A binder for this site on an AMP-binding enzyme from Nocardia faces a mixed chemical problem. The mostly helical target surface places nonpolar A19, A22, P24 and W58 beside polar T62, E65 and T66, so covering the greasy groups risks stripping water from others that need hydrogen-bond partners.

Target sequence: DFQVKFRGQRIELGEIEAALLALPMVSQAVALVTGSALGDQLVAYAVPTPGNEIDPEWLRATLAETLPAYMVPAIVVALDAFPL

Starting nanobody: QVQLQESGGGLVQAGGSLRLSCAASGYPISRYIMGWYRQAPGKEREFVAAISLGGLPAYADSVKGRFTISRDNAKNTVYLQMNSLKPEDTAVYYCAALRIGREILLYWGQGTQVTVSS

All structures and binding outcomes here are computed predictions, not measurements. Numbering runs sequentially along each chain, without an antibody scheme. Residues belong to the nanobody unless marked as the target's. The reference is the best design so far, initially the starting nanobody.

In CDR2, L53 and G54 make backbone hydrogen bonds to target E65, L53 also packs against it, and P57 grazes target W58. Is L53A/G54L/P57V expected to enhance or reduce affinity?

Result: Expected to do neither, so the reference stays. Both backbone bonds survive, and L54 takes over the packing that A53 loses, which may even things out.

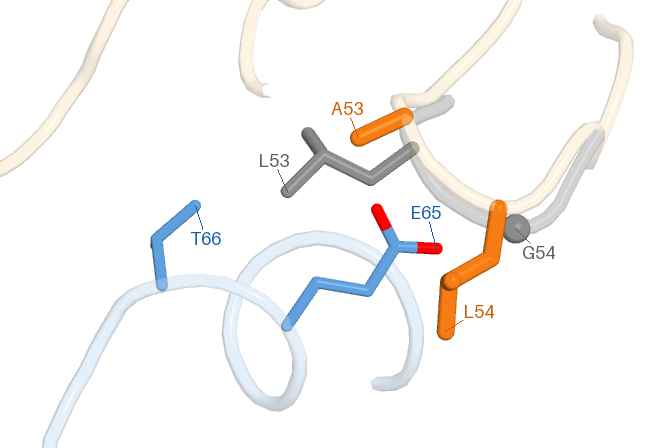
L53A and G54L near target E65 and T66, with old side chains gray, new ones orange and target residues blue. Each close-up shows one of several predicted models, with close polar atoms joined by dashes; a bond that most other predictions lack is treated as absent in the text.

S52, L53 and G54 hydrogen-bond to target E65, while S52 and A58 rest against target W58. Is S52A/L53R/G54S/A58S likely to hurt the interaction?

Result: Yes, it is predicted to hurt badly, and no reliable binding pose emerges. Losing the S52 hydroxyl may contribute, but the four mutations cannot be separated.

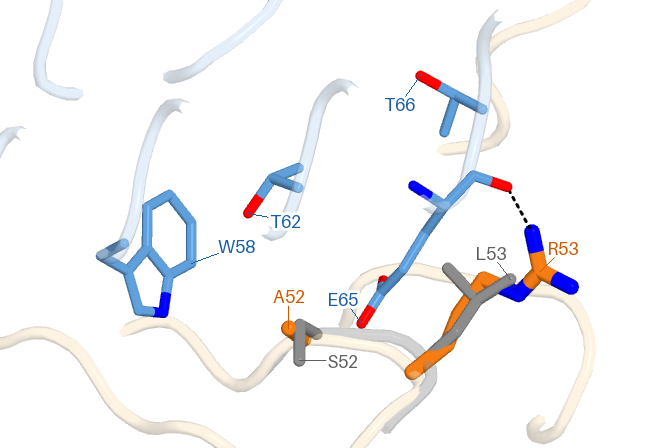
L53R and S52A near target W58, T62 and E65.

The same S52, L53 and G54 hold target E65, and L98 in CDR3 touches target A22. Is the S52T/L53F/G54S/L98M design a stronger binder?

Result: No, it is predicted to be much weaker and cannot be placed with confidence. A branched threonine at 52 or a bulky ring at 53 might crowd the target helix.

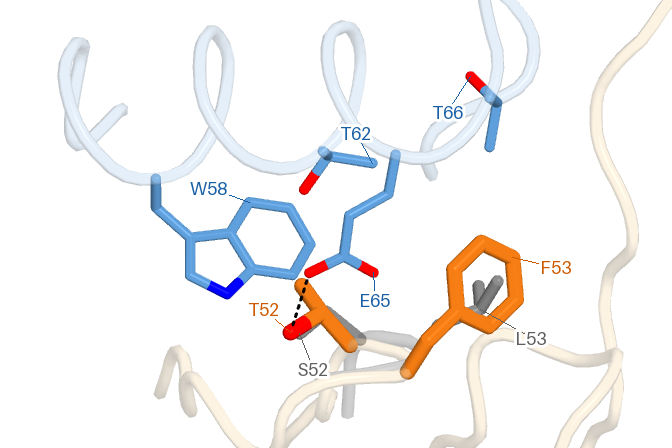
S52T and L53F beside target W58, T62 and E65.

Would S52N/L53M/G54S/P57T, which replaces those three partners of target E65 and the proline skimming target W58, disrupt binding?

Result: No, it enhances predicted binding and becomes the reference. N52 lies against target W58, T62 and E65 and hydrogen-bonds to that threonine. M53 keeps the leucine's contacts, and S54 adds a side-chain bond to target E65. Asparagine's longer polar reach plausibly helps, although no mutation is tested alone.

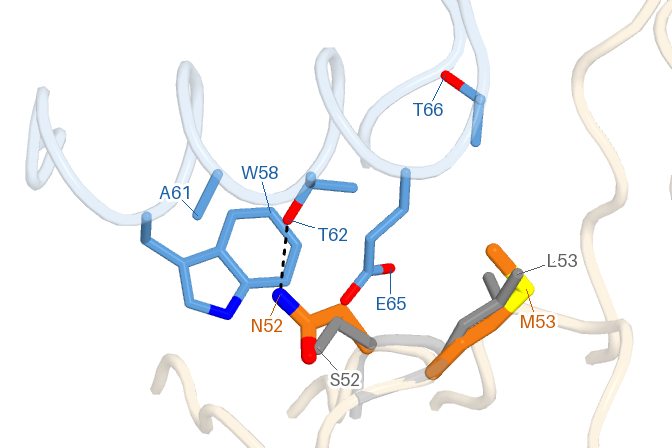
S52N and L53M with target W58, T62 and E65.

A50 touches target W58, and M53 lies against target E65. Would an A50V/M53I design outcompete the reference?

Result: Yes, it is predicted to, and both mutations carry forward. V50 reaches target P24 as well as W58, I53 retains the methionine's contacts, and I100 gains a backbone bond to target T66. Valine may fill a small nonpolar gap between the two target rings.

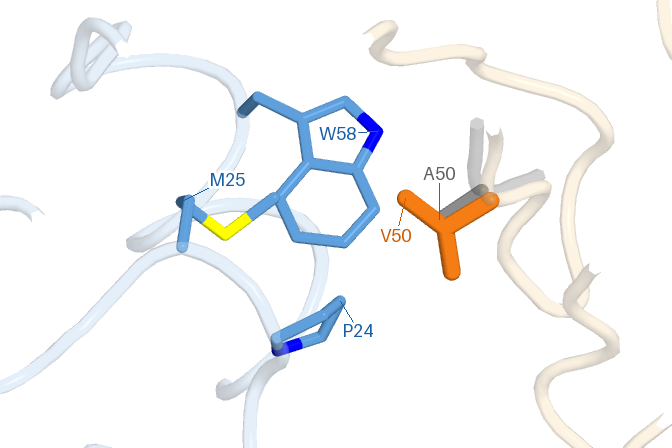
A50V among target P24, M25 and W58.

L56 bonds through its backbone to target W58, and L98 touches target A22. G101 skims target T66 and L67, and R102 skims target E15. Is L56T/L98Y/G101L/R102S favourable or unfavourable for binding?

Result: Strongly unfavourable in the prediction. T56 adds packing against target W58, Y98 shifts to target P24, L101 finds no steady partner, and S102 stays marginal. I100 loses its bond to target T66, perhaps because replacing the flexible glycine reshapes CDR3.

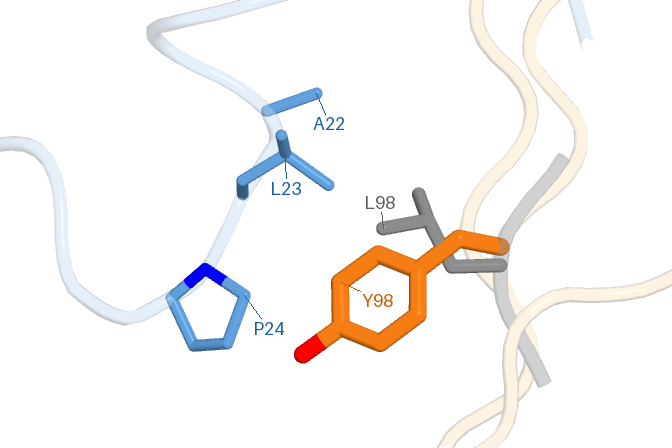
L98Y beside target A22, L23 and P24.

I33 in CDR1 touches target T62, and N52 now hydrogen-bonds to target T62 and E65. Is I33V/N52L expected to enhance or reduce affinity?

Result: Expected to reduce it sharply, leaving no dependable pose. Leucine is about the size of asparagine but lacks its amide, so it probably covers polar groups without satisfying them.

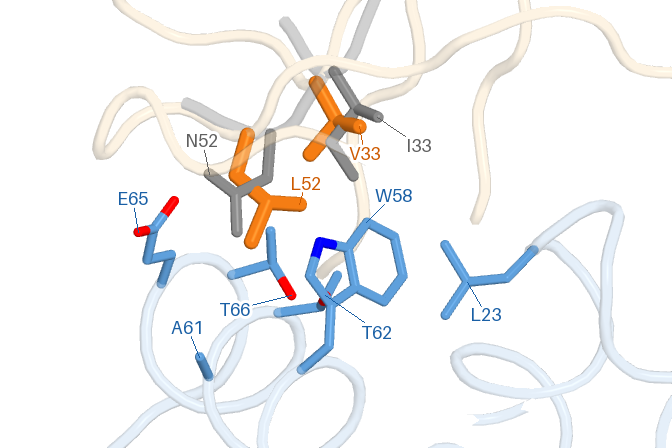
N52L and I33V near target W58, T62 and E65.

L56 bonds to target W58, T57 and Y59 graze target W58 and N52 respectively, and I100 contacts target A19 and T66. Is L56M/T57S/Y59L/I100L likely to hurt the interaction?

Result: No, predicted binding stays about the same, and the reference is kept. M56 adds packing against target W58 and A61, while L100 keeps its packing but loses the backbone bond to target T66. These changes may cancel.

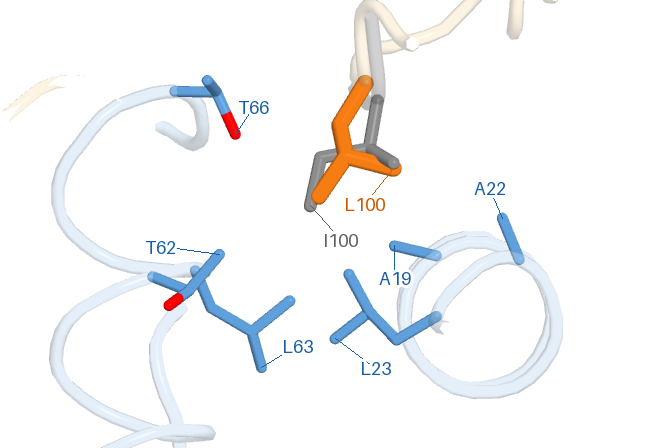
I100L among target A19, L23 and T66.

V50 spans target P24 and W58, N52 bonds to target T62 and E65, and I53 and S54 also hold that glutamate. Is V50A/N52S/I53Q/S54G a stronger binder?

Result: No, it is modelled as far weaker. A50 no longer reaches target P24, S52 loses the bond to target T62, and Q53 and G54 keep only backbone bonds. Thinner contact across CDR2 is the likely cost.

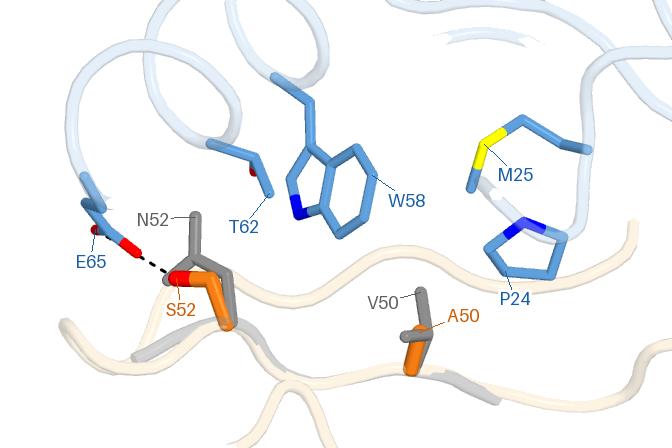
N52S and V50A near target P24, W58, T62 and E65.

V50 touches target P24 and W58, S54 bonds to target E65, L56 bonds to target W58, and I104 rests on target A22. Would V50L/S54T/L56V/I104S disrupt binding?

Result: Yes, predicted binding is severely disrupted. The CDR2 positions keep their contacts and even add packing, whereas S104 only brushes target A18 and A22. Losing nonpolar cover over these alanines may matter, though strain in CDR2 is also possible.

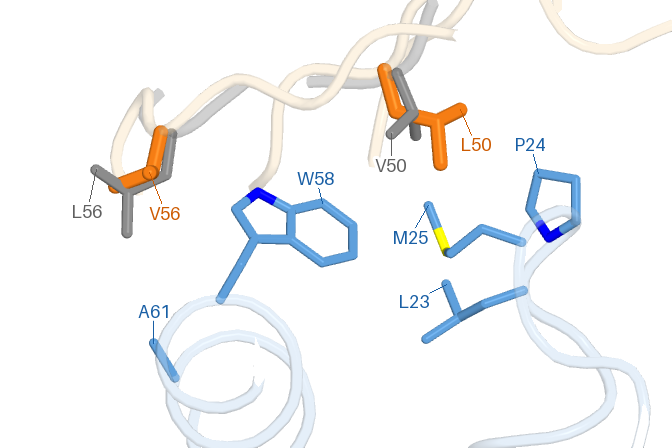
V50L and L56V beside target P24, W58 and A61.

N52 and I53 hold target E65, L98 touches target A22, and G101 sits at the edge of target T66. Would N52Y/I53G/L98V/G101D outcompete the reference?

Result: No, it is predicted to lose by a wide margin, with no convincing pose. Tyrosine may be too large for the asparagine's space, though the other mutations could share the blame.

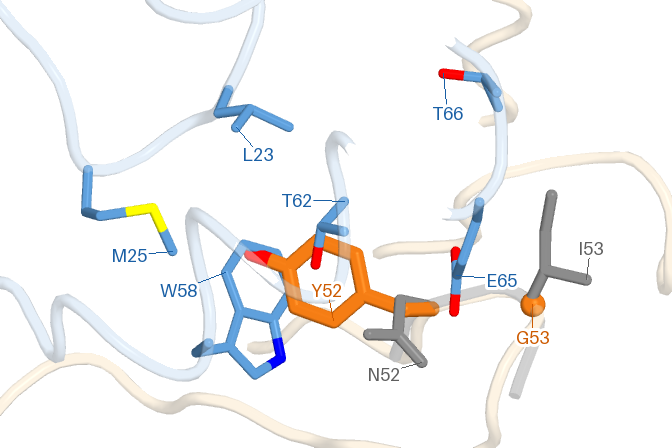
N52Y and I53G laid onto the reference pose, near target W58, T62 and E65.

N52 and A58 both lean on target W58. Is N52H/A58K favourable or unfavourable for binding?

Result: Computed to be very unfavourable, and the nanobody's placement is uncertain. A rigid ring and a long charged chain plausibly fit poorly where compact residues flank the tryptophan.

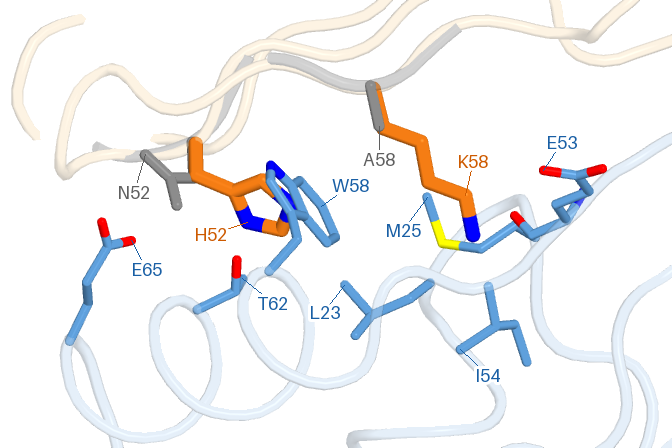
N52H and A58K laid onto the reference pose, near target E53, W58 and T62.

S54 bonds to target E65, A58 touches target W58, I100 contacts target A19 and T66, and R102 grazes target E15. Is S54D/A58P/I100V/R102Q expected to enhance or reduce affinity?

Result: Expected to reduce it greatly, with no trustworthy pose. Aspartate could repel target E65, and proline could distort the backbone at 58.

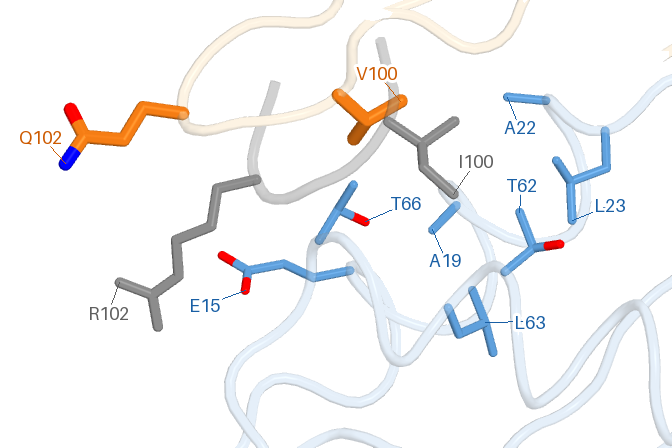
I100V and R102Q laid onto the reference pose, near target E15, A19 and T66.

S54 bonds to target E65 through both backbone and side chain, and L56 makes a backbone bond to target W58. Is S54V/L56V likely to hurt the interaction?

Result: Yes, it is predicted to hurt. V54 keeps only the backbone bond, while V56 gains packing against target W58. The contacts give no clear explanation, but two side chains that branch next to the backbone may suit this turn poorly.

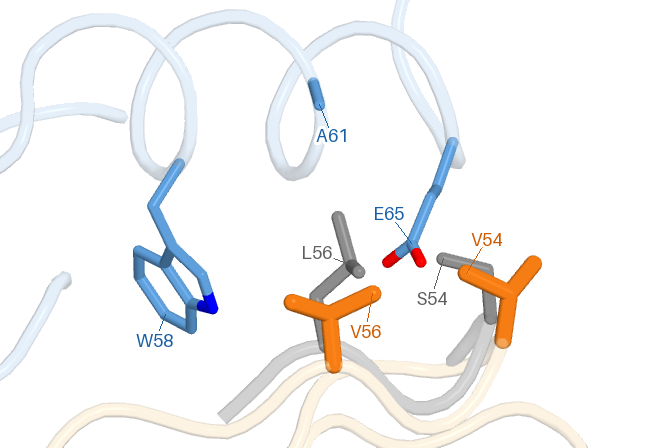
L56V and S54V with target W58, A61 and E65.

S54 bonds to target E65, L98 touches target A22, and I100 lies against target A19 and T66. Is S54G/L98I/I100A a stronger binder?

Result: Yes, it is predicted to be stronger and becomes the reference. I98 meets target P24, and A100 fits against target A19 and L23 while keeping its backbone bond to target T66. R102 gains contact with target P68, and I104 with target A18 and A19. The smaller residue at 100 may let CDR3 settle closer. G54 keeps its backbone bond, and the serine hydroxyl appears dispensable.

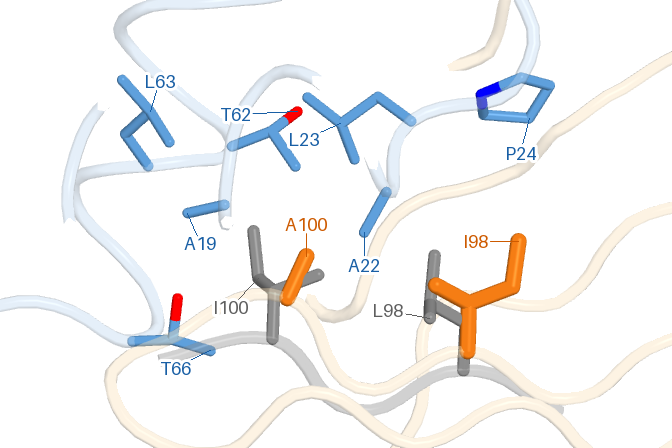
I100A and L98I among target A19, L23, P24 and T66.

V50 sits between target P24 and W58, while N52 and I53 engage target E65. Would V50F/N52E/I53M disrupt binding?

Result: Yes, modelled binding is badly disrupted, and no credible pose remains. Methionine at 53 is tolerated earlier, so suspicion falls on the bulk of F50 and on repulsion between E52 and target E65.

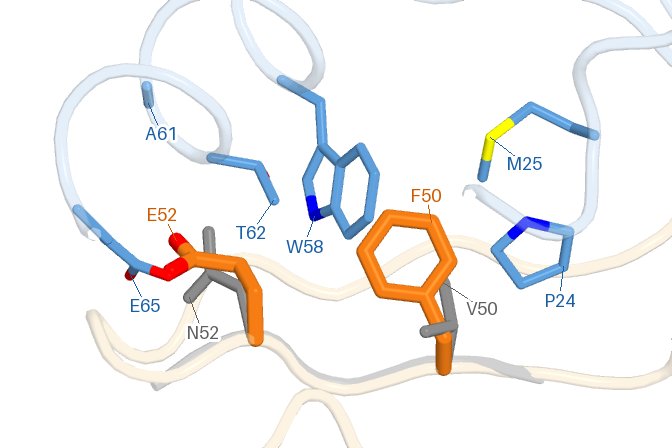
V50F and N52E laid onto the reference pose, near target P24, W58 and E65.

N52 contacts target W58, T62 and E65, and I53 rests on that glutamate. Would N52S/I53L outcompete the reference?

Result: No, it is expected to lose. S52 keeps only a hydrogen bond to target E65, and L53 moves its packing to target T66. New contacts from L56 and T57 to target W58 apparently do not repay the loss.

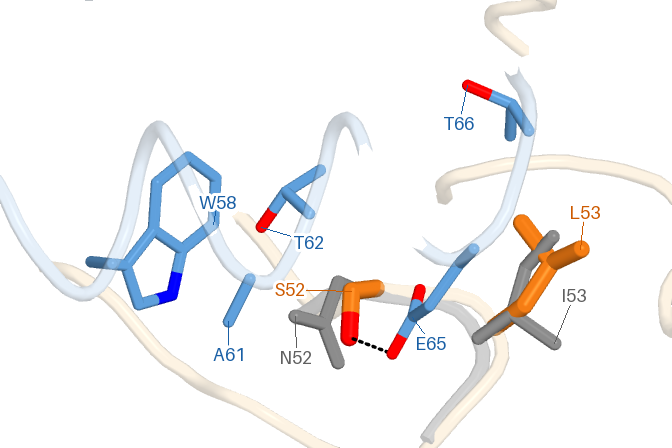
N52S and I53L beside target T62, E65 and T66.

I33 and N52 meet target T62, while L56 and A58 meet target W58. Is I33T/N52L/L56K/A58S favourable or unfavourable for binding?

Result: Highly unfavourable by prediction, with no well-defined pose. Leucine again removes the amide at 52, while three nonpolar side chains turn polar or charged, probably mismatching the surface in both directions.

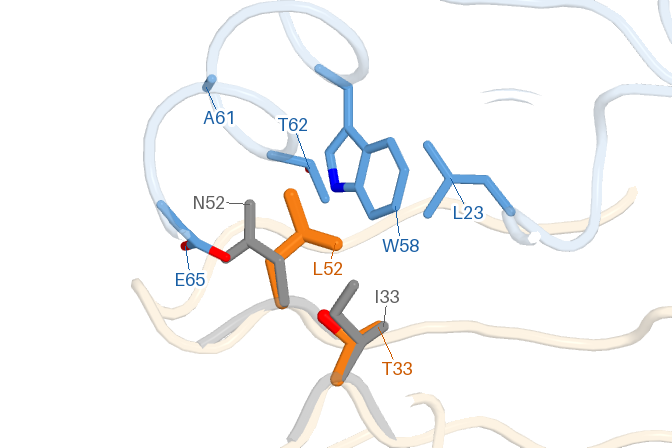
N52L and I33T laid onto the reference pose, near target W58, T62 and E65.

V50 touches target P24 and W58, N52 bonds to target T62 and E65, I53 rests on target E65, and A100 meets target A19 and L23. Is V50A/N52S/I53Q/A100I expected to enhance or reduce affinity?

Result: Expected to reduce it greatly. A50 keeps both partners, but S52 loses the bond to target T62 and Q53 loses its packing. I100 contacts target A19, L63 and T66 without the backbone bond, and R102 loses a salt bridge to target E15. The larger residue may lift CDR3 while CDR2 loosens.

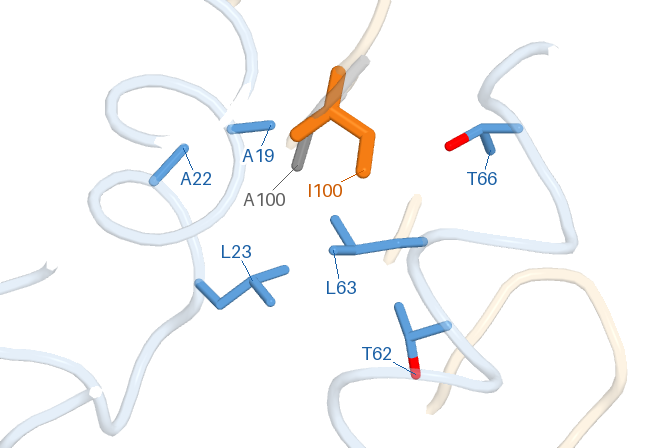
A100I among target A19, L23, L63 and T66.

The best design overall comes from S54G/L98I/I100A and is predicted to bind far better than the start, with a confidently modelled interface. Its net mutations are A50V, S52N, L53I, P57T, L98I and I100A.

Final sequence: QVQLQESGGGLVQAGGSLRLSCAASGYPISRYIMGWYRQAPGKEREFVAVINIGGLTAYADSVKGRFTISRDNAKNTVYLQMNSLKPEDTAVYYCAAIRAGREILLYWGQGTQVTVSS

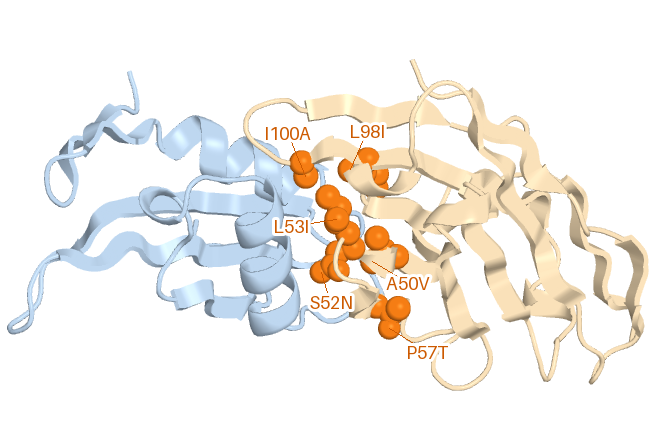
The final complex, with the target pale blue, the nanobody pale orange and side chains that differ from the start as orange spheres.

The predictions favour a compact, neutral amide at 52, where asparagine touches target W58 and bonds to target T62 and E65. Serine there preserves the pose in weaker designs, while every design with another replacement loses it. The backbone at 53 and 54 holds target E65, with nonpolar isoleucine and glycine serving well. Modest nonpolar residues, V50 and A58, suit target W58, and I33 covers target T62. Framework Y37 and F47 join V50 and I98 around target P24.

In CDR3, the predictions favour a small A100, a nonpolar I104 over the target's alanines, and a positive R102 near target E15. They disfavour designs with aromatic bulk at 50 or 52, acids near target E65, valine or threonine at 54 or 56, or replacements of A58 or G101. Because mutations always come in groups, each single-position preference remains an inference.